# Changing a minibinder against the exonuclease VII small subunit

The binder covers a largely helical surface of the exodeoxyribonuclease 7 small subunit from an Oscillospiraceae bacterium, where nonpolar side chains lie among acidic and polar ones. Two helices of the 93-residue binder rest against it.

Target: MNKFEDNMKELEEIVNSLESGKASLDECVTLFEKGVKLTDECVNMLNSAEQKIKILVEKTNGEVVEEDFDENSEQ

Starting binder: MRRRRRRTIRRRRRFLVELALRLLRRGFRALRRIGVRDHPDIARAFISLGIRAFESLERADIGEARARLRFYASEFKELRREVERARRRRRRR

Predicted structure:
């Protein structure tokens, strides 16, 4: 939770810096690389949180399962 | 509790996608400004980074933003072709 918010703030700062037009070429490459890394981390965090919610729903009720993938992702 | 967490995840995903699209747009503009023919190695670095960002966002289940994301992915791939043509011209000496 706190880590996700920190990463999002950092990503927003990077985007704002790039949008300002003040970054040198070297700075642009460095900022872009960091932004791509933060994007990947944030995607992973959101997917993990969503997966946790799916598991809770399964355990609570059992009938609200993602049945369309049971056969495809058996293992 | 679970309904609130779902709304929070959707809101956060939308915000992440918006920031990432702004990031990709600025990367694309930077590539156009530096001139892929003049700086092919730097352009390749930007292009590789843009494609990695596209791949990360594809894993995020981005809904309707997918069409916009595919547009940028296509633009980065076209610039990659342009960089490769520029590298061949430099080798002809």
């Amino acid at each position: 939770m706190n880590k996700f918010e920190d990463n999002m703030k950092e990503l927003e700062e990077i985007v704002n810096s790039l949008e300002s037009g003040k970054a040198s070429l070297d700075e642009c490459v460095t900022l872009f690389e960091k932004g791509v890394k933060l994007t990947d981390e944030c995607v992973n965090m959101l997917n993990s949180a969503e997966q946790k919610i799916k598991i809770l729903v399964e355990k609570t009720n059992g009938e609200v399962v993602e049945e369309d993938f049971d056969e495809n992702s058996e293992q | 509790m679970r309904r609130r967490r779902r709304r929070t995840i959707r809101r956060r995903r939308r915000f992440l996608v918006e920031l990432a699209l702004r990031l990709l747009r600025r990367g694309f503009r930077a590539l156009r400004r530096i001139g892929v023919r003049d700086h092919p190695d730097i352009a390749r670095a930007f292009i590789s980074l843009g494609i990695r960002a596209f791949e990360s966002l594809e894993r995020a289940d981005i809904g309707e933003a997918r069409a916009r994301l595919r547009f940028y992915a296509s633009e980065f791939k076209e610039l990659r072709r342009e960089v490769e043509r520029a590298r061949r011209r430099r080798r002809r000496r």

All structures and changes in binding here are predictions, not measurements. Each design modifies the reference, meaning the best binder so far, and is compared with it. Changes always refer to binder residues.

## Design 1: Met1→Asn

Met1, at the binder's N-terminus, has no steady target contact. Following Met1→Asn, the complex is predicted to be more stable. Asn1 makes no steady contact either, so the interface does not explain the gain. This design becomes the reference.

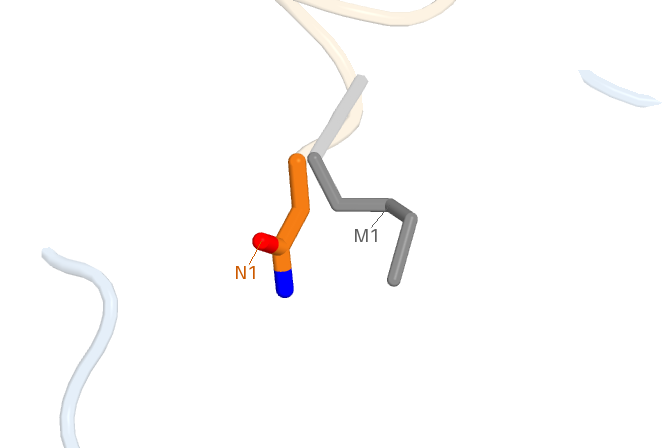
Met1→Asn, with the old side chain gray and the new one orange; target residues, blue in these close-ups, are too distant to appear. These views use one predicted model apiece and draw its polar contacts as dashes; a bond that most other predictions lack is treated as absent in the text.

## Design 2: Arg6→Pro and Ser56→Arg

Arg6 lies against target Ile53, while Ser56, in the second helix, touches and hydrogen-bonds to target Asp40. The computed effect on binding is detrimental.

Pro6 still touches Ile53. Arg56 forms a salt bridge with Asp40 and a hydrogen bond to target Asn44, but binder Arg59 loses those same interactions, suggesting competition. Binder Arg2 also loses its hydrogen bond to target Thr60. Neither change is kept.

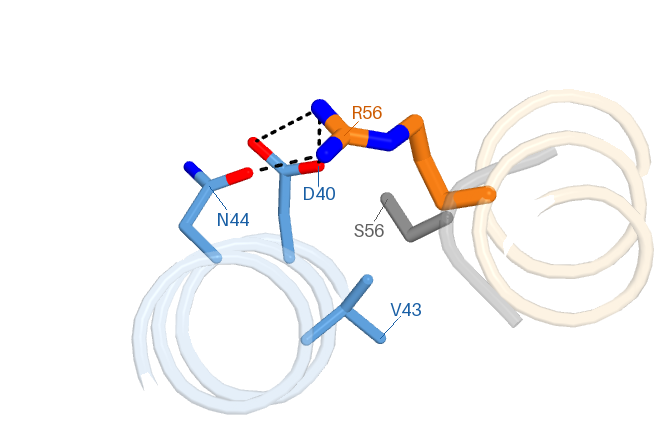
Ser56→Arg beside target Asp40, Val43 and Asn44.

## Design 3: Leu23→His

Leu23, in the first helix, nestles among target Val15, Phe32, Gly35 and Val36. From what the model says, Leu23→His likely diminishes binding greatly. No reliable bound arrangement emerges. Histidine's polar ring probably pays to shed water in this nonpolar pocket without finding hydrogen-bond partners. Leucine stays.

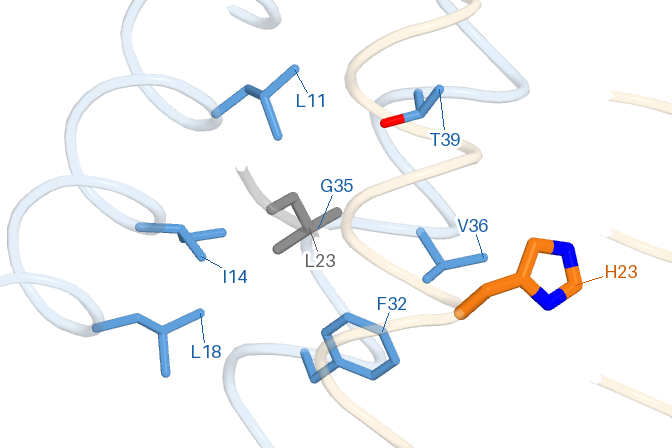
Leu23→His overlaid on the reference pose, near target Phe32, Gly35 and Val36.

## Design 4: Ser56→Arg

Here only Ser56, the hydrogen-bond partner of target Asp40, changes. Carrying Ser56→Arg, the design is predicted to be a weaker binder than the reference.

Arg56 again engages target Asp40 and Asn44. Binder Arg59 loses both, along with its backbone hydrogen bond to target Asn47. An arginine looks well suited to an acidic site, but this one apparently just displaces a better-connected neighbor. Serine stays.

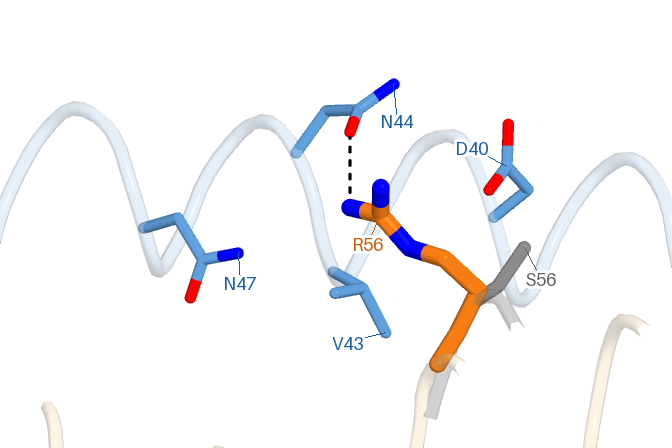
Ser56→Arg with target Asp40, Val43, Asn44 and Asn47.

## Design 5: Leu23→His and Ala30→Ile

Leu23 fills the pocket beside target Phe32; Ala30, further along its helix, has no steady contact. Following both changes, the modelled complex is far less stable, and its geometry is uncertain. His23 alone causes such a loss, so this says little about Ile30. The pair is dropped.

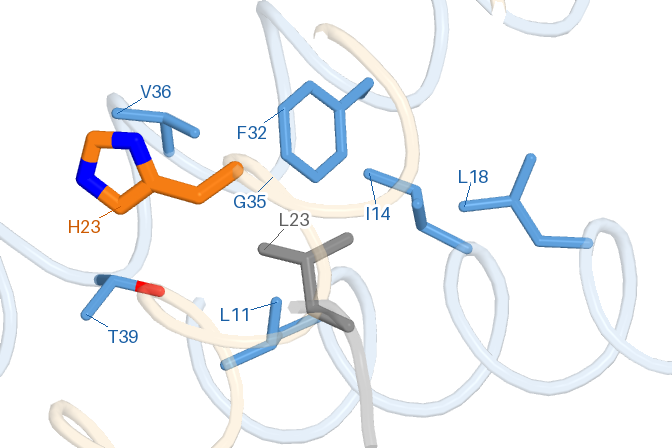
Leu23→His placed on the reference pose, among target Leu11, Ile14 and Phe32.

## Design 6: Leu23→His and Ser56→Arg

Leu23 touches the target's nonpolar pocket, and Ser56 its Asp40. The predicted effect on binding is strongly detrimental. The binder cannot be placed with confidence, consistent with both changes being unfavorable separately. The reference stands.

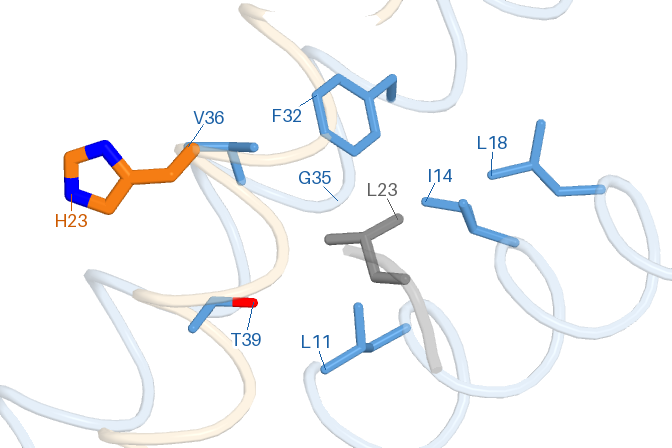
Leu23→His superimposed on the reference pose, near target Leu18, Val36 and Thr39.

## Design 7: Leu49→Tyr

Leu49, in the second helix, rests on target Phe32, Glu33 and Val36. The model suggests that Leu49→Tyr sharply diminishes binding. It yields no dependable pose; tyrosine's larger, rigid ring and hydroxyl may not fit where leucine does. Leu49 is retained.

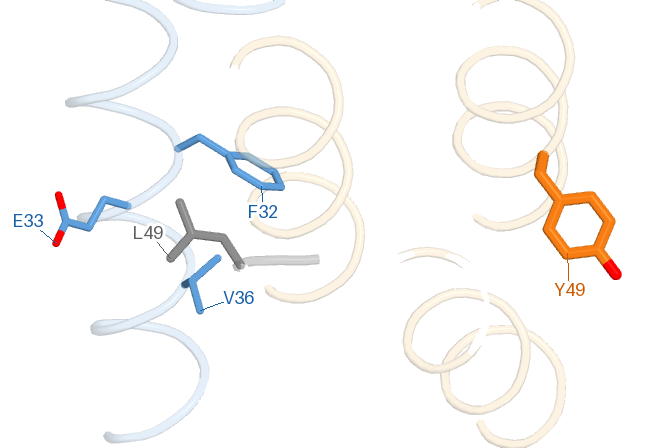
Leu49→Tyr overlaid on the reference pose, beside target Phe32, Glu33 and Val36.

## Design 8: Leu19→Phe and Leu57→Phe

Leu19 contacts target Leu11 and Glu12, and Leu57 contacts target Thr39. Carrying both phenylalanines, the design is expected to bind far more weakly than the reference. Its placement is unresolved. Both sites remain hydrophobic, so bulk or shape is the likely problem, though either change could be responsible. Both leucines stay.

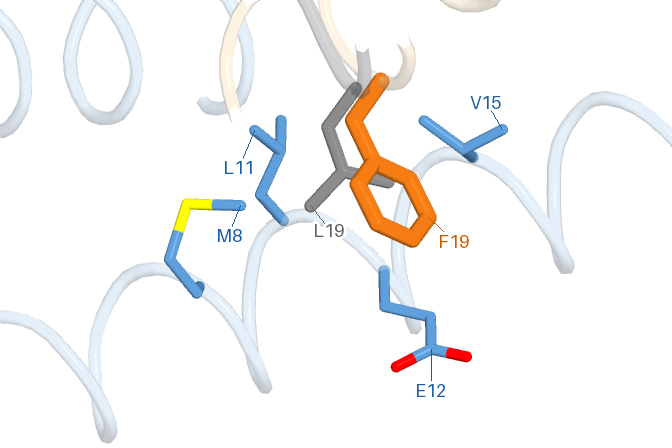
Leu19→Phe with target Met8, Leu11, Glu12 and Val15.

## Design 9: Arg3→Pro and Ala30→Ile

Neither Arg3 nor Ala30, both in the first helix, steadily touches the target. Following these changes, the complex is computed to be more stable.

Ile30 now reaches target Cys28, plausibly extending the nonpolar interface. Pro3 has no steady contact, though proline is often tolerated in a helix's first turn. Their contributions cannot be separated, and both enter the reference.

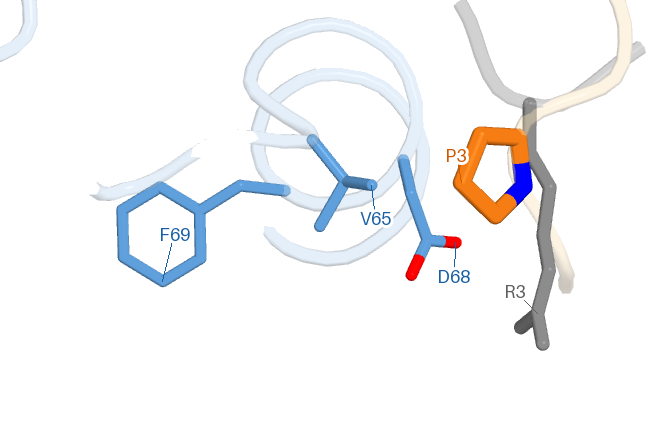
Arg3→Pro near target Val65, Asp68 and Phe69.

## Design 10: Leu23→His

Leu23 still sits against target Val15, Phe32, Gly35 and Val36, now in a binder containing Ile30. The effect of Leu23→His on predicted binding is severely detrimental. No trustworthy pose results, so the added contact at Cys28 apparently cannot compensate. The change is discarded.

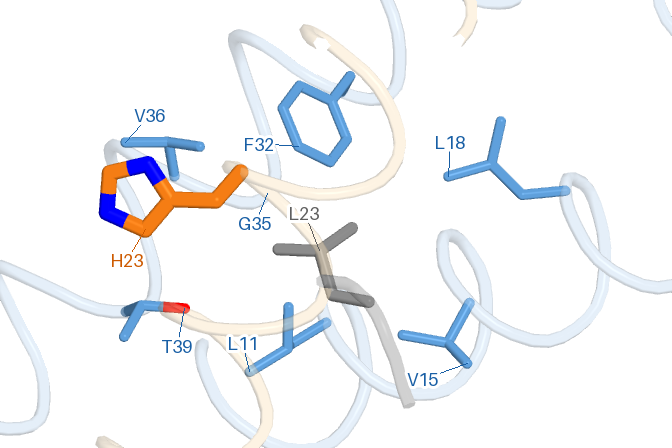
Leu23→His set on the reference pose, among target Val15, Phe32 and Val36.

## Design 11: Leu23→His and Ser56→Arg

The updated reference retains Leu23 against target Phe32 and Ser56 against target Asp40. According to the model, replacing both likely diminishes binding greatly. The bound geometry is again undetermined, and a polar ring in the pocket is probably reason enough. Neither change carries forward.

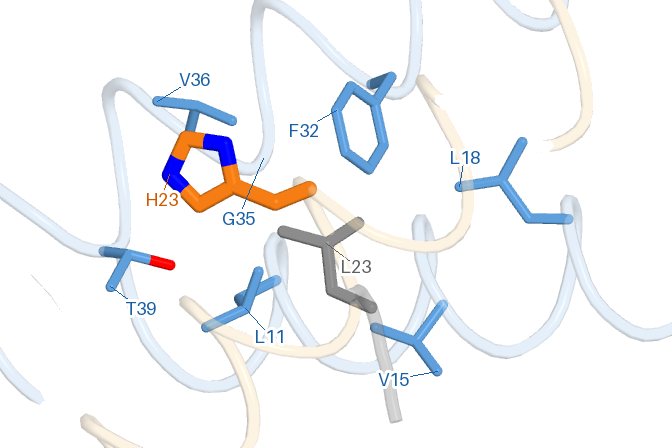
Leu23→His overlaid on the reference pose, near target Leu11, Gly35 and Thr39.

## Design 12: Arg2→Pro

In the current reference, Arg2 has no steady target contact. Carrying Arg2→Pro, the design is predicted to be a stronger binder.

Pro2 touches target Val57, and binder Asp61 no longer sits close to the similarly charged target Glu50. A compact nonpolar ring may suit this edge of the interface and help start the helix. This becomes the reference.

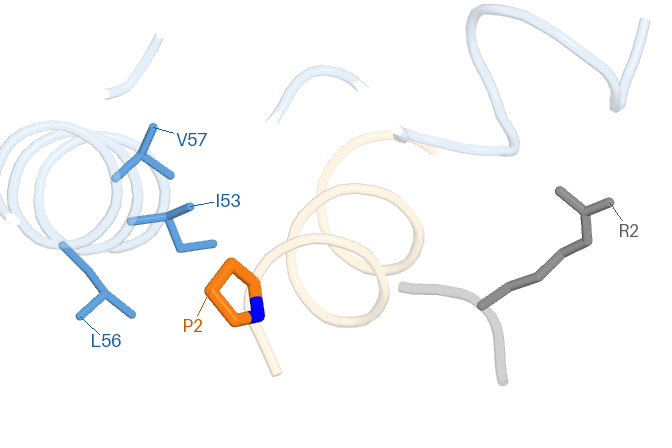
Arg2→Pro near target Ile53, Leu56 and Val57, with the previous binder overlaid on the new pose.

## Design 13: Arg7→Glu

Arg7, in the first helix, lacks a steady target partner. Following Arg7→Glu, the modelled complex is about equally stable. Glu7 finds no partner either, and binder Ile9 loses contact with target Ile53. Charge here seems to matter little, and the reference keeps arginine.

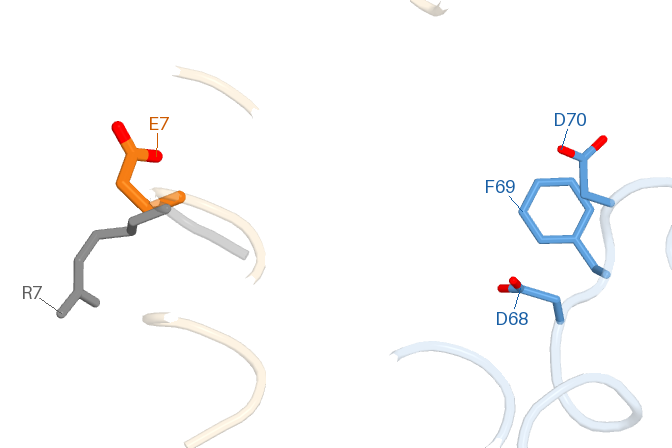
Arg7→Glu near target Asp68, Phe69 and Asp70.

## Design 14: Arg12→Asn and Phe46→Val

Arg12 touches target Met1, Phe4 and Leu46 and forms a salt bridge with target Glu5. Phe46, in the second helix, lies against target Cys28, Val29 and Phe32. The computed effect on binding is favorable.

Asn12 keeps only Phe4, while Val46 keeps Val29 and Phe32. Elsewhere, binder Leu16 gains target Leu46, Ile30 gains target Phe32, and Arg33 hydrogen-bonds to the backbone of target Ala23. Binder Arg13 and Ile42 lose target Leu46 and Leu25, respectively. Smaller side chains may let their neighbors settle better, outweighing the lost salt bridge, but neither change is tested alone. Both are kept.

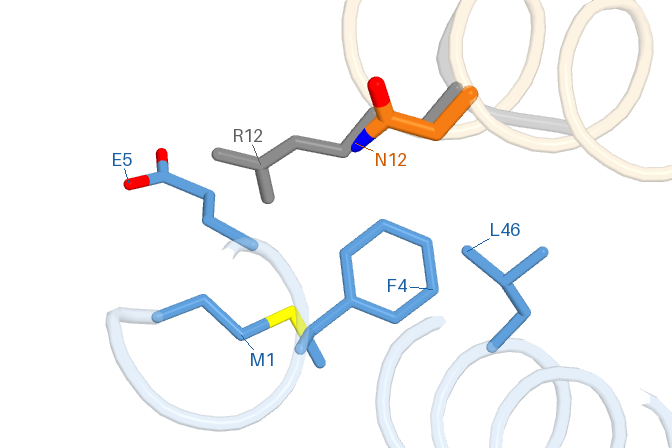
Arg12→Asn with target Met1, Phe4, Glu5 and Leu46.

## Design 15: Leu23→His

Leu23 retains its contacts with target Val15, Phe32, Gly35 and Val36, with binder Ile30 now also on Phe32. The model indicates that Leu23→His greatly diminishes binding. No convincing pose appears, suggesting that the pocket still needs a nonpolar occupant. Leucine remains.

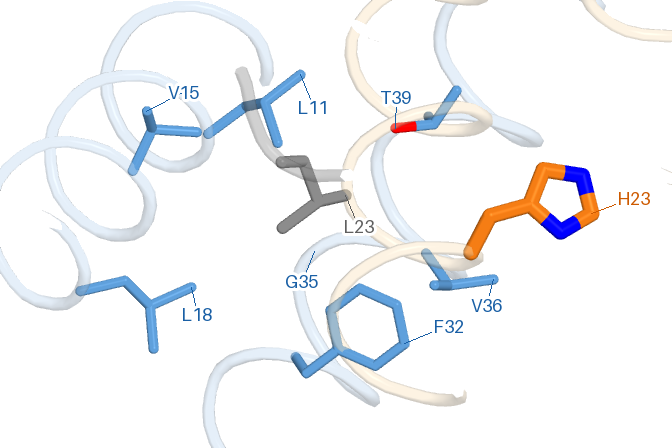
Leu23→His superimposed on the reference pose, beside target Val15, Leu18 and Phe32.

## Design 16: Pro2→Val and Arg33→Ser

Pro2 now only grazes target Ile53, Leu56 and Val57. Arg33 lies along target Leu25 and hydrogen-bonds to the Ala23 backbone. Carrying both changes, the design is predicted to bind much more weakly than the reference.

Its position is uncertain. Serine is probably too short to replace arginine's contacts, although losing Pro2 may also matter. Both changes are dropped.

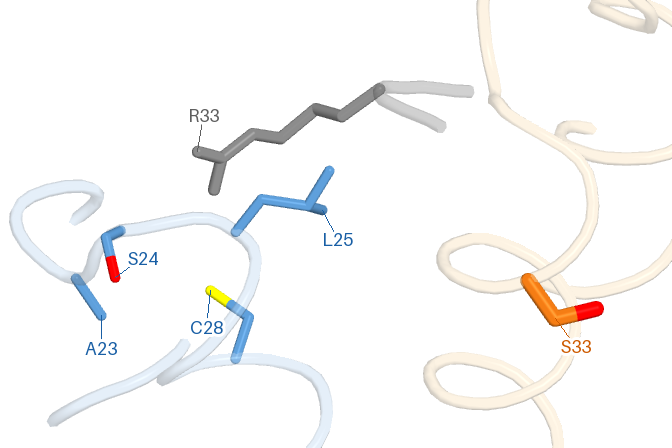
Arg33→Ser overlaid on the reference pose, near target Ala23, Ser24, Leu25 and Cys28.

## Design 17: Asn12→Arg and Leu23→His

Asn12 touches target Phe4, and Leu23 occupies the pocket at target Phe32. Following these changes, the predicted complex is far less stable, with no well-defined pose. His23 likely suffices to explain this, leaving the effect of restoring Arg12 unknown. The reference is unchanged.

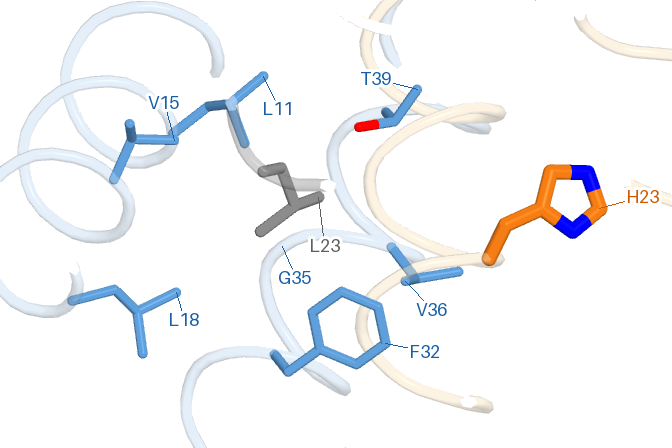
Leu23→His placed on the reference pose, among target Val15, Gly35 and Val36.

## What the predictions favor

The best binder is Design 14, carrying Met1→Asn, Arg2→Pro, Arg3→Pro, Arg12→Asn, Ala30→Ile and Phe46→Val. It is predicted to bind far better than the start, with a confidently modelled interface.

Final binder: NPPRRRRTIRRNRRFLVELALRLLRRGFRILRRIGVRDHPDIARAVISLGIRAFESLERADIGEARARLRFYASEFKELRREVERARRRRRRR

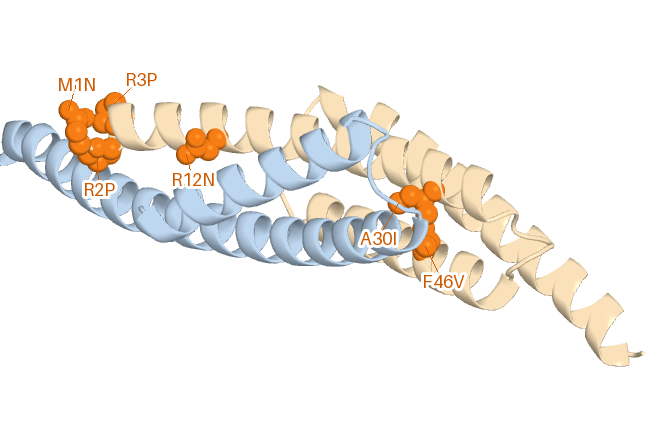
The final complex, with the target pale blue, the binder pale orange and side chains that differ from the start as orange spheres.

The predictions favor a core of medium-sized aliphatic side chains. Binder Leu23 and Leu49 meet target Phe32 and Val36, while Leu16, Leu19 and Leu57 cover the surface around target Met8, Leu11, Thr39 and Val43. Ile30 and Val46 also meet Phe32, though each arrives with another change. Asn12 and a proline-rich N-terminus accompany predicted gains.

At the rim, the favored design pairs binder Arg13, Arg22 and Arg59 with target Glu50, Glu19 and Asp40, respectively, and Arg33 with the Ala23 backbone. A small polar residue at binder position 56 leaves Arg59 its partners.

On the binder, the predictions argue against histidine at 23, tyrosine at 49, a competing arginine at 56, phenylalanines at 19 and 57 together, and Val2 combined with Ser33. One liability may remain: binder Asp61 is again close to target Glu50 in the final model.